Substitutions in an antibody Fv modelled against an Rrf2 family regulator

The target is an Rrf2 family transcriptional regulator from unclassified Acidobacteriota, possibly a single domain of it: MQLTKGVEYGIEGILYLARRDDGHPAMIRDISRATAIPETFLSKIFQRLATKGLIRSRRGFRGGFRLARPAERITLREIVEALQGPIEFHRCLDHLRARGRQHRCHVKRVFRKVQRKVASILEQTTLEDILQATL

The starting Fv has a heavy chain (HC) and a light chain (LC), each numbered sequentially: VH: QVQLLQSGAELVRPGASVTLSCKASGYTFERKSIHWVKQTPVRGLDWIGAFVPIIDYAASNQKVKGRAILTADKSSSTAYMELRSLTSEDSAVYYCTRLDTKRGLDVWGTGTTVTVSS VL: DVLMTQTPLSLPVSLGGQASISCRSSQSLLDKYGVTDLEWYLQKPGQSPKLLIYKVSNRASGVPDRFSGSGSGTDFTLKISRVETEDLGVYYCFQRLEGTYTFGGGTKLEIK

Here is the predicted structure of the unmutated complex.
């Protein structure tokens, strides 16, 4: 499994919101400057995060984005899946299923176990945990 | 409610090692990092290092790098600092403290006095 | 490394008077997120340190409004109006810029 650029930028962007948790929405321009992520890309990412209920937009004077929930209630799994879809390690195992071998069954079980372990770790990791690890 | 309970005073010889413990209660232990702070009358408070339980990560001040081993036991909610190759300059009070990313070192332990004596 | 220089080292004051403690960093404490994690701690005699001020100017829970913090960049100040006996002890500033951690040298507040 590899995280897309969109997920990497999304994590940096939402970390900006979590770090500045001062009750004021952050504008895309300010986030773009702090993260060096292009505004158009960041805007696209943030729309997806907002659609999934992880961040909230506010229009008008002093508008921008803020977290929809406290950082300790937003999981890394939610962020990853909002931006790149369900966590899957072994899509190519569907091609191996068509070949029908016992050893391929064991490989499939191992990778499904690994996938579930990864998903569980991401589910147990919050945005607040990431802040703790980077600060 | 939130508490950090530290182990008792230690008297050790130069060259030995000591392990200090810090038992946390009243919060989800793995969610906040534990920091260690040394205090002497001359230098006041000195940051020593930190352990981040959720990712099993330790960092320490360059002054003690290689001598300080920071660990934790999540099942007992206890952080540990082992300090090796002690000298008289390691004689100090050592605090553990919890970092809240928003507010800083918001909960402090009671401190453990370490005396290194020949 | 980020150095923190705290002045004065000792500060005698009269009860009811005002105290001012300075803390200067060797580089700006403003991080890339526009946040300044500069904190003040008080250690009363025989006690563990206690958080007073976080993010330059925010009082921690239970801290009286006679304590105020200010500053930006490299220069920071803690002010105490109407000093009381319970305010006596050693005050430390503390910075945590991007995974670095440094206490100031401390200021002992004492009654004249």
């Amino acid at each position: 499994m590899q995280l897309t650029k969109g997920v990497e930028y999304g994590i940096e962007g939402i970390l900006y919101l979590a770090r500045r948790d001062d009750g004021h929405p952050a504008m895309i321009r300010d986030i773009s400057r702090a993260t060096a992520i292009p505004e158009t890309f960041l805007s696209k990412i943030f729309q997806r995060l907002a659609t999934k209920g992880l961040i909230r937009s506010r229009r008008g004077f002093r508008g921008g984005f803020r977290l929809a929930r406290p950082a300790e209630r937003i999981t890394l799994r939610e962020i990853v899946e909002a931006l790149q879809g369900p966590i899957e390690f072994h899509r190519c195992l569907d091609h191996l299923r068509a070949r029908g071998r016992q050893h391929r069954c064991h490989v499939k079980r191992v990778f499904r176990k690994v996938q579930r372990k990864v998903a569980s770790i991401l589910e147990q990791t919050t945005l607040e945990d990431i802040l703790q690890a980077t600060l | 409610q939130v508490q950090l309970l530290q182990s008792g005073a230690e008297l050790v010889r130069p060259g030995a090692s000591v392990t200090l413990s810090c038992k946390a209660s009243g919060y989800t232990f793995e969610r906040k990092s534990i920091h260690w702070v040394k205090q002497t009358p001359v230098r006041g408070l000195d940051w020593i290092g930190a352990f981040v339980p959720i990712i099993d990560y330790a960092a320490s001040n360059q002054k003690v790098k290689g001598r300080a081993i920071l660990t934790a036991d999540k099942s007992s909610s206890t952080a540990y600092m082992e300090l090796r190759s002690l000298t008289s300059e390691d004689s100090a009070v050592y605090y553990c403290t919890r970092l809240d990313t928003k507010r800083g070192l918001d909960v402090w332990g009671t401190g453990t006095t370490v005396t290194v004596s020949s | 490394d980020v150095l923190m220089t705290q002045t004065p080292l000792s500060l005698p004051v009269s009860l009811g008077g005002q105290a001012s403690i300075s803390c200067r960093s060797s580089q700006s404490l403003l991080d890339k997120y526009g946040v300044t994690d500069l904190e003040w701690y008080l250690q009363k005699p025989g006690q563990s340190p206690k958080l007073l001020i976080y993010k330059v100017s925010n009082r921690a829970s239970g801290v009286p409004d006679r304590f105020s913090g200010s500053g930006s960049g490299t220069d920071f100040t803690l002010k105490i109006s109407r000093v009381e006996t319970e305010d006596l002890g050693v005050y430390y500033c503390f910075q945590r810029l991007e995974g670095t951690y440094t206490f100031g040298g401390g200021t002992k507040l004492e009654i004249k």

Every structure and binding outcome described here is computed, not measured.

HC Thr101, in CDR-H3, hydrogen-bonds to target Glu128 and rests against Leu131, Gln132 and Leu135. Where does HC T101D land relative to the starting design? On par in predicted binding, so the start remains the best design so far. The aspartate forms a salt bridge with target Arg19 and a backbone hydrogen bond to Gln132, but gives up Glu128 and Leu135. HC Ala50, Val52 and Tyr57 gather around Leu135, while HC Ser33 loses its hydrogen bonding to Gln132 and HC Ile55 leaves Ala133. Gains and losses appear to cancel.

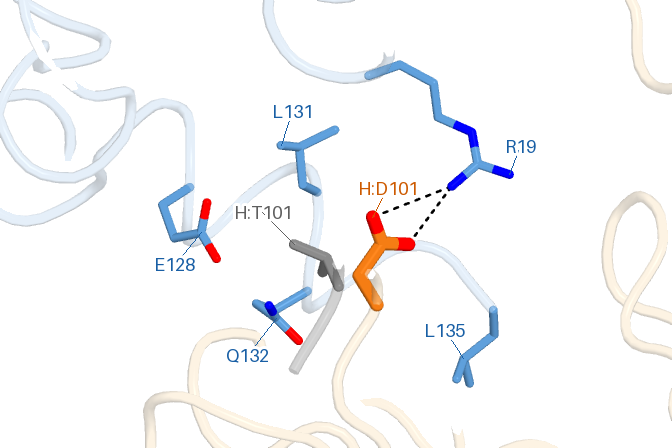
HC T101D is shown with target Arg19, Glu128, Leu131, Gln132 and Leu135, with the old side chain gray, the new one orange and the target's residues blue. These views use one predicted model apiece and draw its polar contacts as dashes; the text follows the consensus of the predictions, so the two can differ.

LC Tyr33, in CDR-L1, lies against target Tyr16 and Arg19, and its backbone hydrogen-bonds to Arg20. Is binding enhanced by LC Y33L? No, it is predicted to be greatly diminished, and tyrosine stays. The complex cannot be modelled reliably, so there are no new contacts to interpret. A branched, purely nonpolar side chain may be a poor match for this partly charged surface.

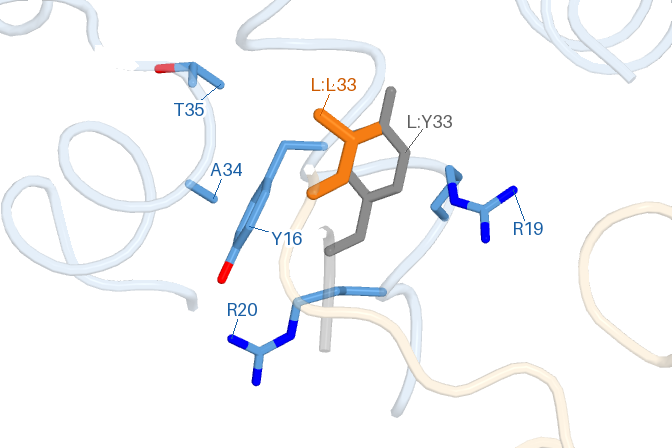
LC Y33L is shown with target Tyr16, Arg19 and Arg20.

In the same loop, LC Val35 nestles against target Arg19 and Arg20. Suppose LC V35A were present: would the Fv be a poorer binder? Yes, a poorer one by prediction, and valine is kept. Alanine makes no lasting contact with the target. The backbone hydrogen bond from LC Tyr33 to Arg20 also disappears, as does the contact of HC Val52 with Ala133, although LC Tyr101 now leans on Leu135. Arginine has a nonpolar stem beneath its charged tip, and alanine is probably too short to cover it.

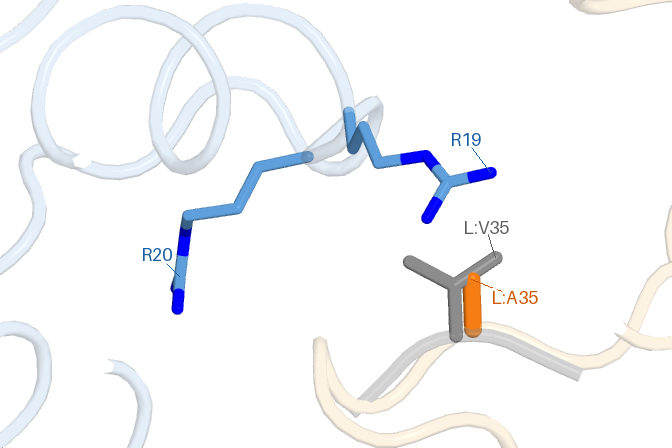
LC V35A is shown with target Arg19 and Arg20.

HC Lys32, in CDR-H1, sits against target Gln132. Had the design carried HC K32D, would it hold the target more firmly? No, it is predicted to hold far less firmly, and the substitution is dropped. Aspartate hydrogen-bonds to Gln132, and HC Val52 parts from Ala133. These small changes do not explain so large a decline. One possibility is that turning a positive charge negative is costly near a target helix that carries Glu128 and Asp129.

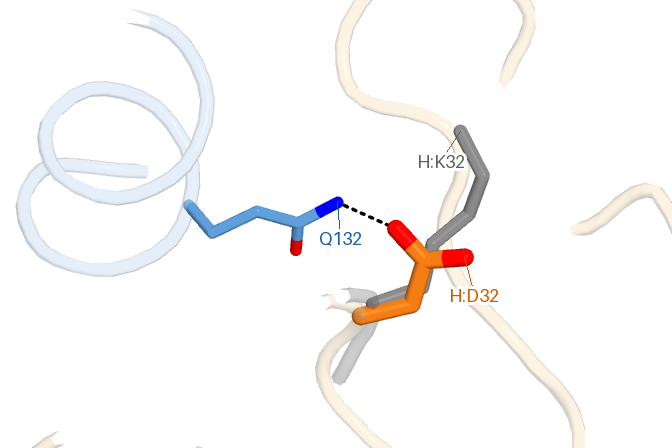
HC K32D is shown with target Gln132.

HC Asp100, in CDR-H3, only grazes target Gln132. Does binding rise after HC D100N? No, the prediction stays flat, and the starting design stands. Asparagine grazes Gln132 just as lightly. Around target Leu135, HC Val52 and LC Tyr101 gain packing, while HC Thr101 pulls away and LC Tyr101 loses its hydrogen bond. With the shape of the side chain preserved, the charge at HC position 100 seems to matter little.

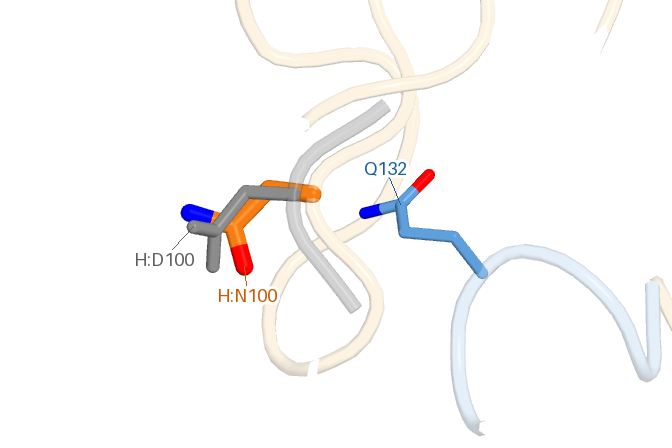
HC D100N is shown with target Gln132.

LC Tyr101, in CDR-L3, hydrogen-bonds to the backbone of Leu135, the last residue of the target sequence. Where does LC Y101D land relative to the best design so far? About level in predicted binding, so it is not adopted. The shorter aspartate merely brushes Leu135. HC Thr101 also loses touch with that leucine, and LC Gly34 loses its backbone hydrogen bond to target Arg20. The tyrosine's bond to the end of the chain is apparently dispensable.

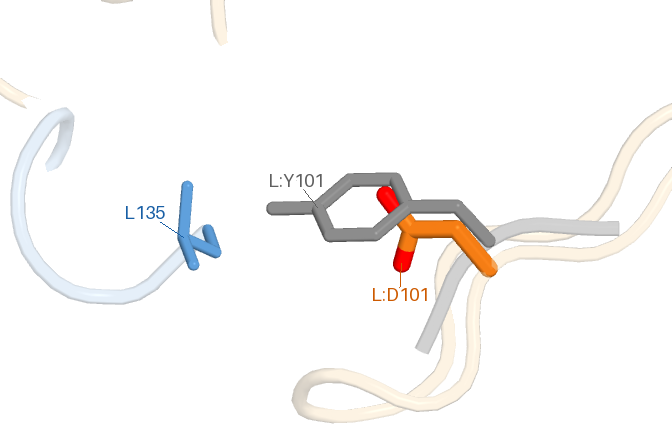
LC Y101D is shown with target Leu135.

LC Asp31, in CDR-L1, forms a salt bridge with target Arg19. Is binding enhanced by LC D31R? No, it is diminished in the model, and aspartate stays. The new arginine finds no steady partner on the target. LC Gly34 loses its bond to Arg20, and HC Val52 and Thr101 lose their contacts with Ala133 and Leu135, respectively. The likely cause is that attraction to Arg19 gives way to repulsion, in a spot where LC Arg96 already brings positive charge close.

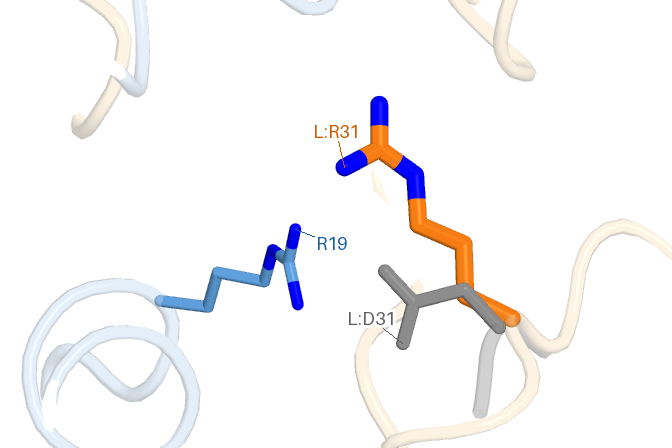
LC D31R is shown with target Arg19.

LC Gly34, also in CDR-L1, hydrogen-bonds through its backbone to target Arg20. Suppose LC G34Y were present: would the Fv be a poorer binder? No, it is expected to be about as good as before, and glycine is retained. Tyrosine preserves the backbone bond and adds packing against target Ala34, while HC Val52 loses Ala133. There seems to be room for a ring here, but little reward for filling it.

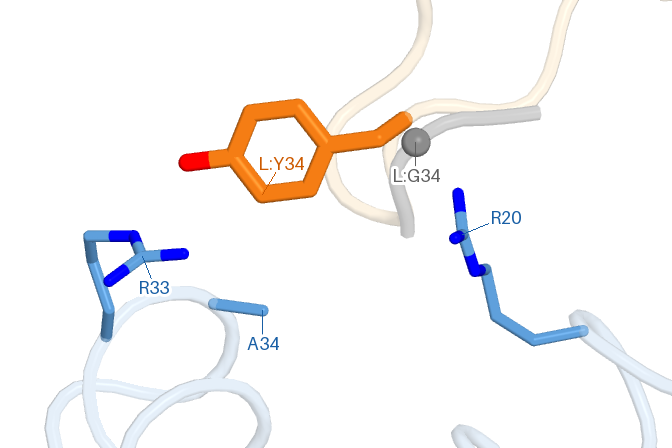
LC G34Y is shown with target Arg20, Arg33 and Ala34.

HC Arg31, in CDR-H1, lies against target Asp129, forms a salt bridge with it and hydrogen-bonds to the backbone of Gln124. Had the design carried HC R31K, would it hold the target more firmly? Yes, more firmly by prediction, and this becomes the best design so far. Lysine keeps the packing and salt bridge at Asp129 but lets go of Gln124. HC Ala50, Val52 and Tyr57 close around Leu135, while HC Ser33 releases Gln132 and HC Ile55 releases Ala133. The slimmer lysine may let the heavy chain settle against the leucine without sacrificing the charge pair. HC T101D produces the same rearrangement with no benefit, however, so covering Leu135 is unlikely to be the whole explanation.

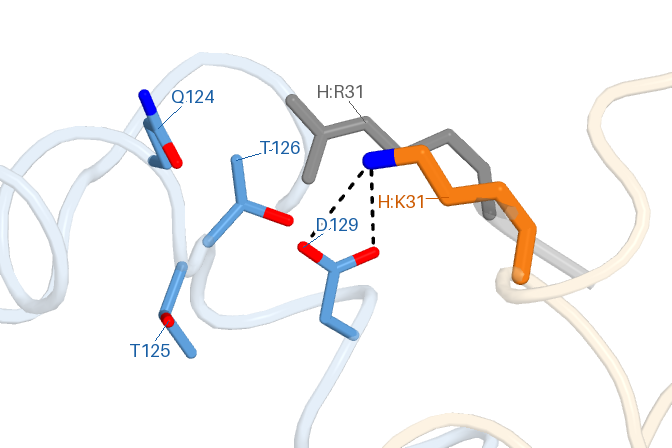
HC R31K is shown with target Gln124 and Asp129.

With HC R31K carried forward, LC Tyr33 touches target Tyr16, Arg19 and Ala34, and its backbone still bonds to Arg20. Does binding rise after LC Y33N? No, computed binding stays flat, and tyrosine remains. Asparagine keeps everything except the contact with Ala34, so an aromatic ring appears unnecessary. Tyrosine and asparagine both have a flat, polar-tipped group that leucine lacks, which may suit the surface beside Arg19. The comparison is imperfect, since leucine is tested without HC R31K.

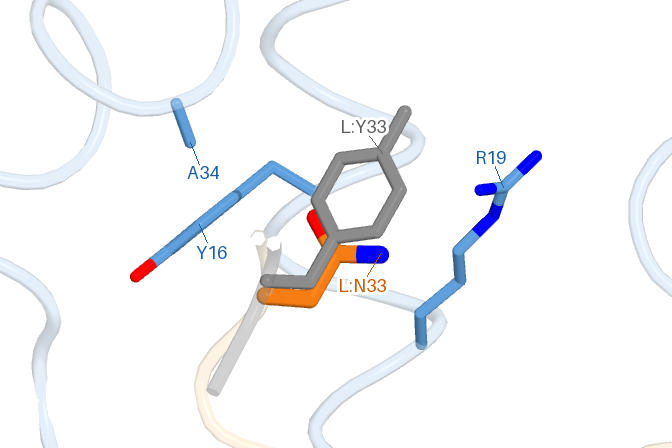
LC Y33N is shown with target Tyr16, Arg19 and Ala34.

HC Ile34, in CDR-H1, has no sustained contact with the target. Where does HC I34M land relative to the best design so far? On par, according to the prediction, and isoleucine is kept. Methionine does not engage the target either, and the other contacts are unchanged. Exchanging similarly sized nonpolar residues away from the binding surface presumably leaves the loop much as it is.

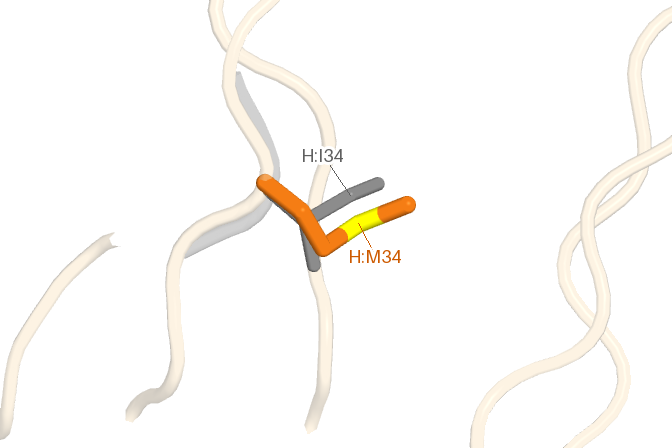
HC I34M is shown, with no target residue near enough to be drawn.

HC Val52, in CDR-H2, fits against target Ala133 and Leu135. Is binding enhanced by HC V52I? No, predicted binding is diminished, and valine stays. Isoleucine keeps Ala133 but loses Leu135, as do HC Ala50 and Tyr57, and HC Lys32 comes away from Gln132. Contacts seen in the starting design return: HC Ser33 with Gln132, HC Ile55 with Ala133 and HC Thr101 with Glu128. The extra carbon probably crowds the niche for Leu135, undoing the arrangement that comes with HC R31K.

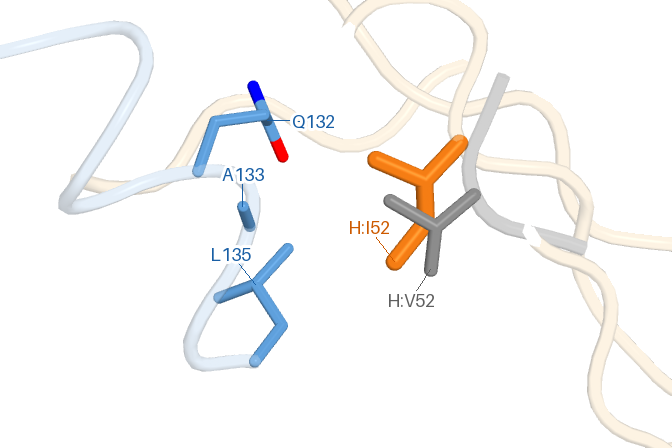
HC V52I is shown with target Gln132, Ala133 and Leu135.

In the best design so far, HC Lys102 of CDR-H3 forms salt bridges with target Asp21 and Glu128 and lies against Asp21 and Leu131. Suppose HC K102R were present: would the Fv be a poorer binder? No, it is predicted to be a better one, and the substitution is carried forward. Arginine maintains the salt bridges and the Leu131 contact, and adds a hydrogen bond to the backbone of target Ala18. Close packing on Asp21 lapses, as does that of HC Lys31 on Asp129, though the salt bridge there survives. Arginine's broad guanidinium group can donate hydrogen bonds in several directions, which likely suits a site lined by acidic side chains and a backbone carbonyl.

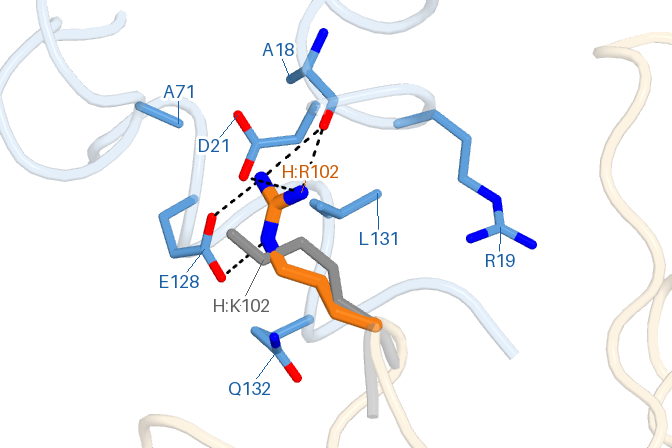
HC K102R is shown with target Ala18, Asp21, Glu128 and Leu131.

HC Tyr57, in CDR-H2, rests on target Leu135. Had the design carried HC Y57F, would it hold the target more firmly? No, about as firmly as before in the model, so tyrosine is retained. Phenylalanine meets Leu135 just as tyrosine does. The ring seems to supply the contact, with the hydroxyl adding little.

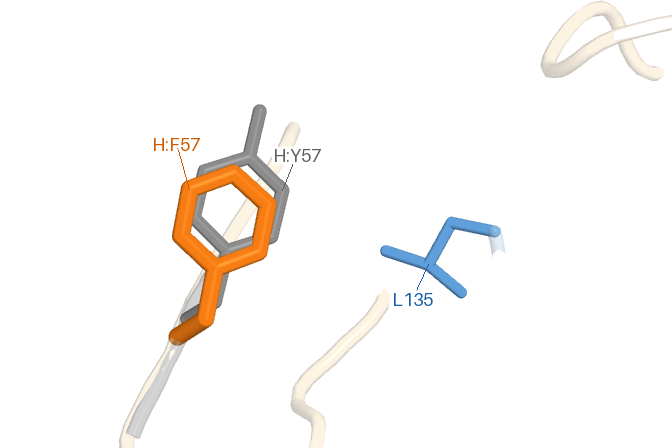
HC Y57F is shown with target Leu135.

The best design overall carries HC R31K and HC K102R. It is predicted to bind far better than the start, and its interface is modelled with confidence. Its sequence is: VH: QVQLLQSGAELVRPGASVTLSCKASGYTFEKKSIHWVKQTPVRGLDWIGAFVPIIDYAASNQKVKGRAILTADKSSSTAYMELRSLTSEDSAVYYCTRLDTRRGLDVWGTGTTVTVSS VL: DVLMTQTPLSLPVSLGGQASISCRSSQSLLDKYGVTDLEWYLQKPGQSPKLLIYKVSNRASGVPDRFSGSGSGTDFTLKISRVETEDLGVYYCFQRLEGTYTFGGGTKLEIK

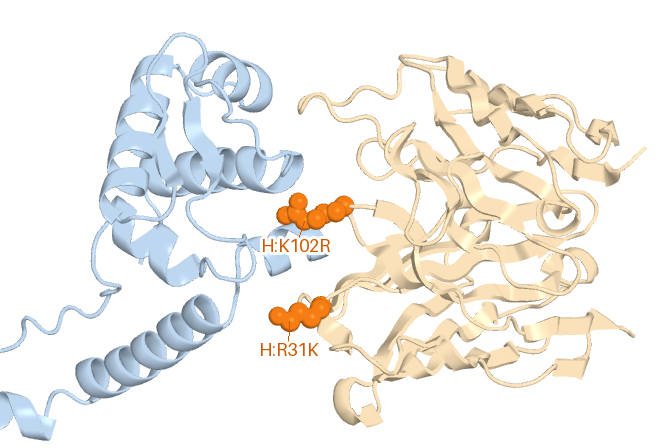
The final complex is shown with the target pale blue, the binder pale orange and the side chains that differ from the start as orange spheres.

Against this target, the predictions favor a heavy chain that offers positive charge to the acidic residues. Lysine is preferred to arginine at HC 31, facing target Asp129, whereas arginine is preferred at HC 102, between target Asp21, Glu128 and the Ala18 backbone. HC Lys32 is best kept beside target Gln132, which HC Asp100 and Thr101 also engage. Target Ala133 and Leu135 call for a snug nonpolar surface, with valine at HC 52, flanked by HC Ala50 and an aromatic ring at HC 57.

On the light chain, the predictions favor surrounding target Arg19 with the negative charges of LC Asp31 and the untested Asp37, the nonpolar bulk of LC Val35, and tyrosine or asparagine at LC 33. The substitutions tried at HC 34, 100 and 101 and at LC 34 and 101 make little predicted difference. What the models advise avoiding is aspartate at HC 32 and leucine at LC 33 above all, followed by arginine at LC 31, a smaller side chain at LC 35 and a larger one at HC 52.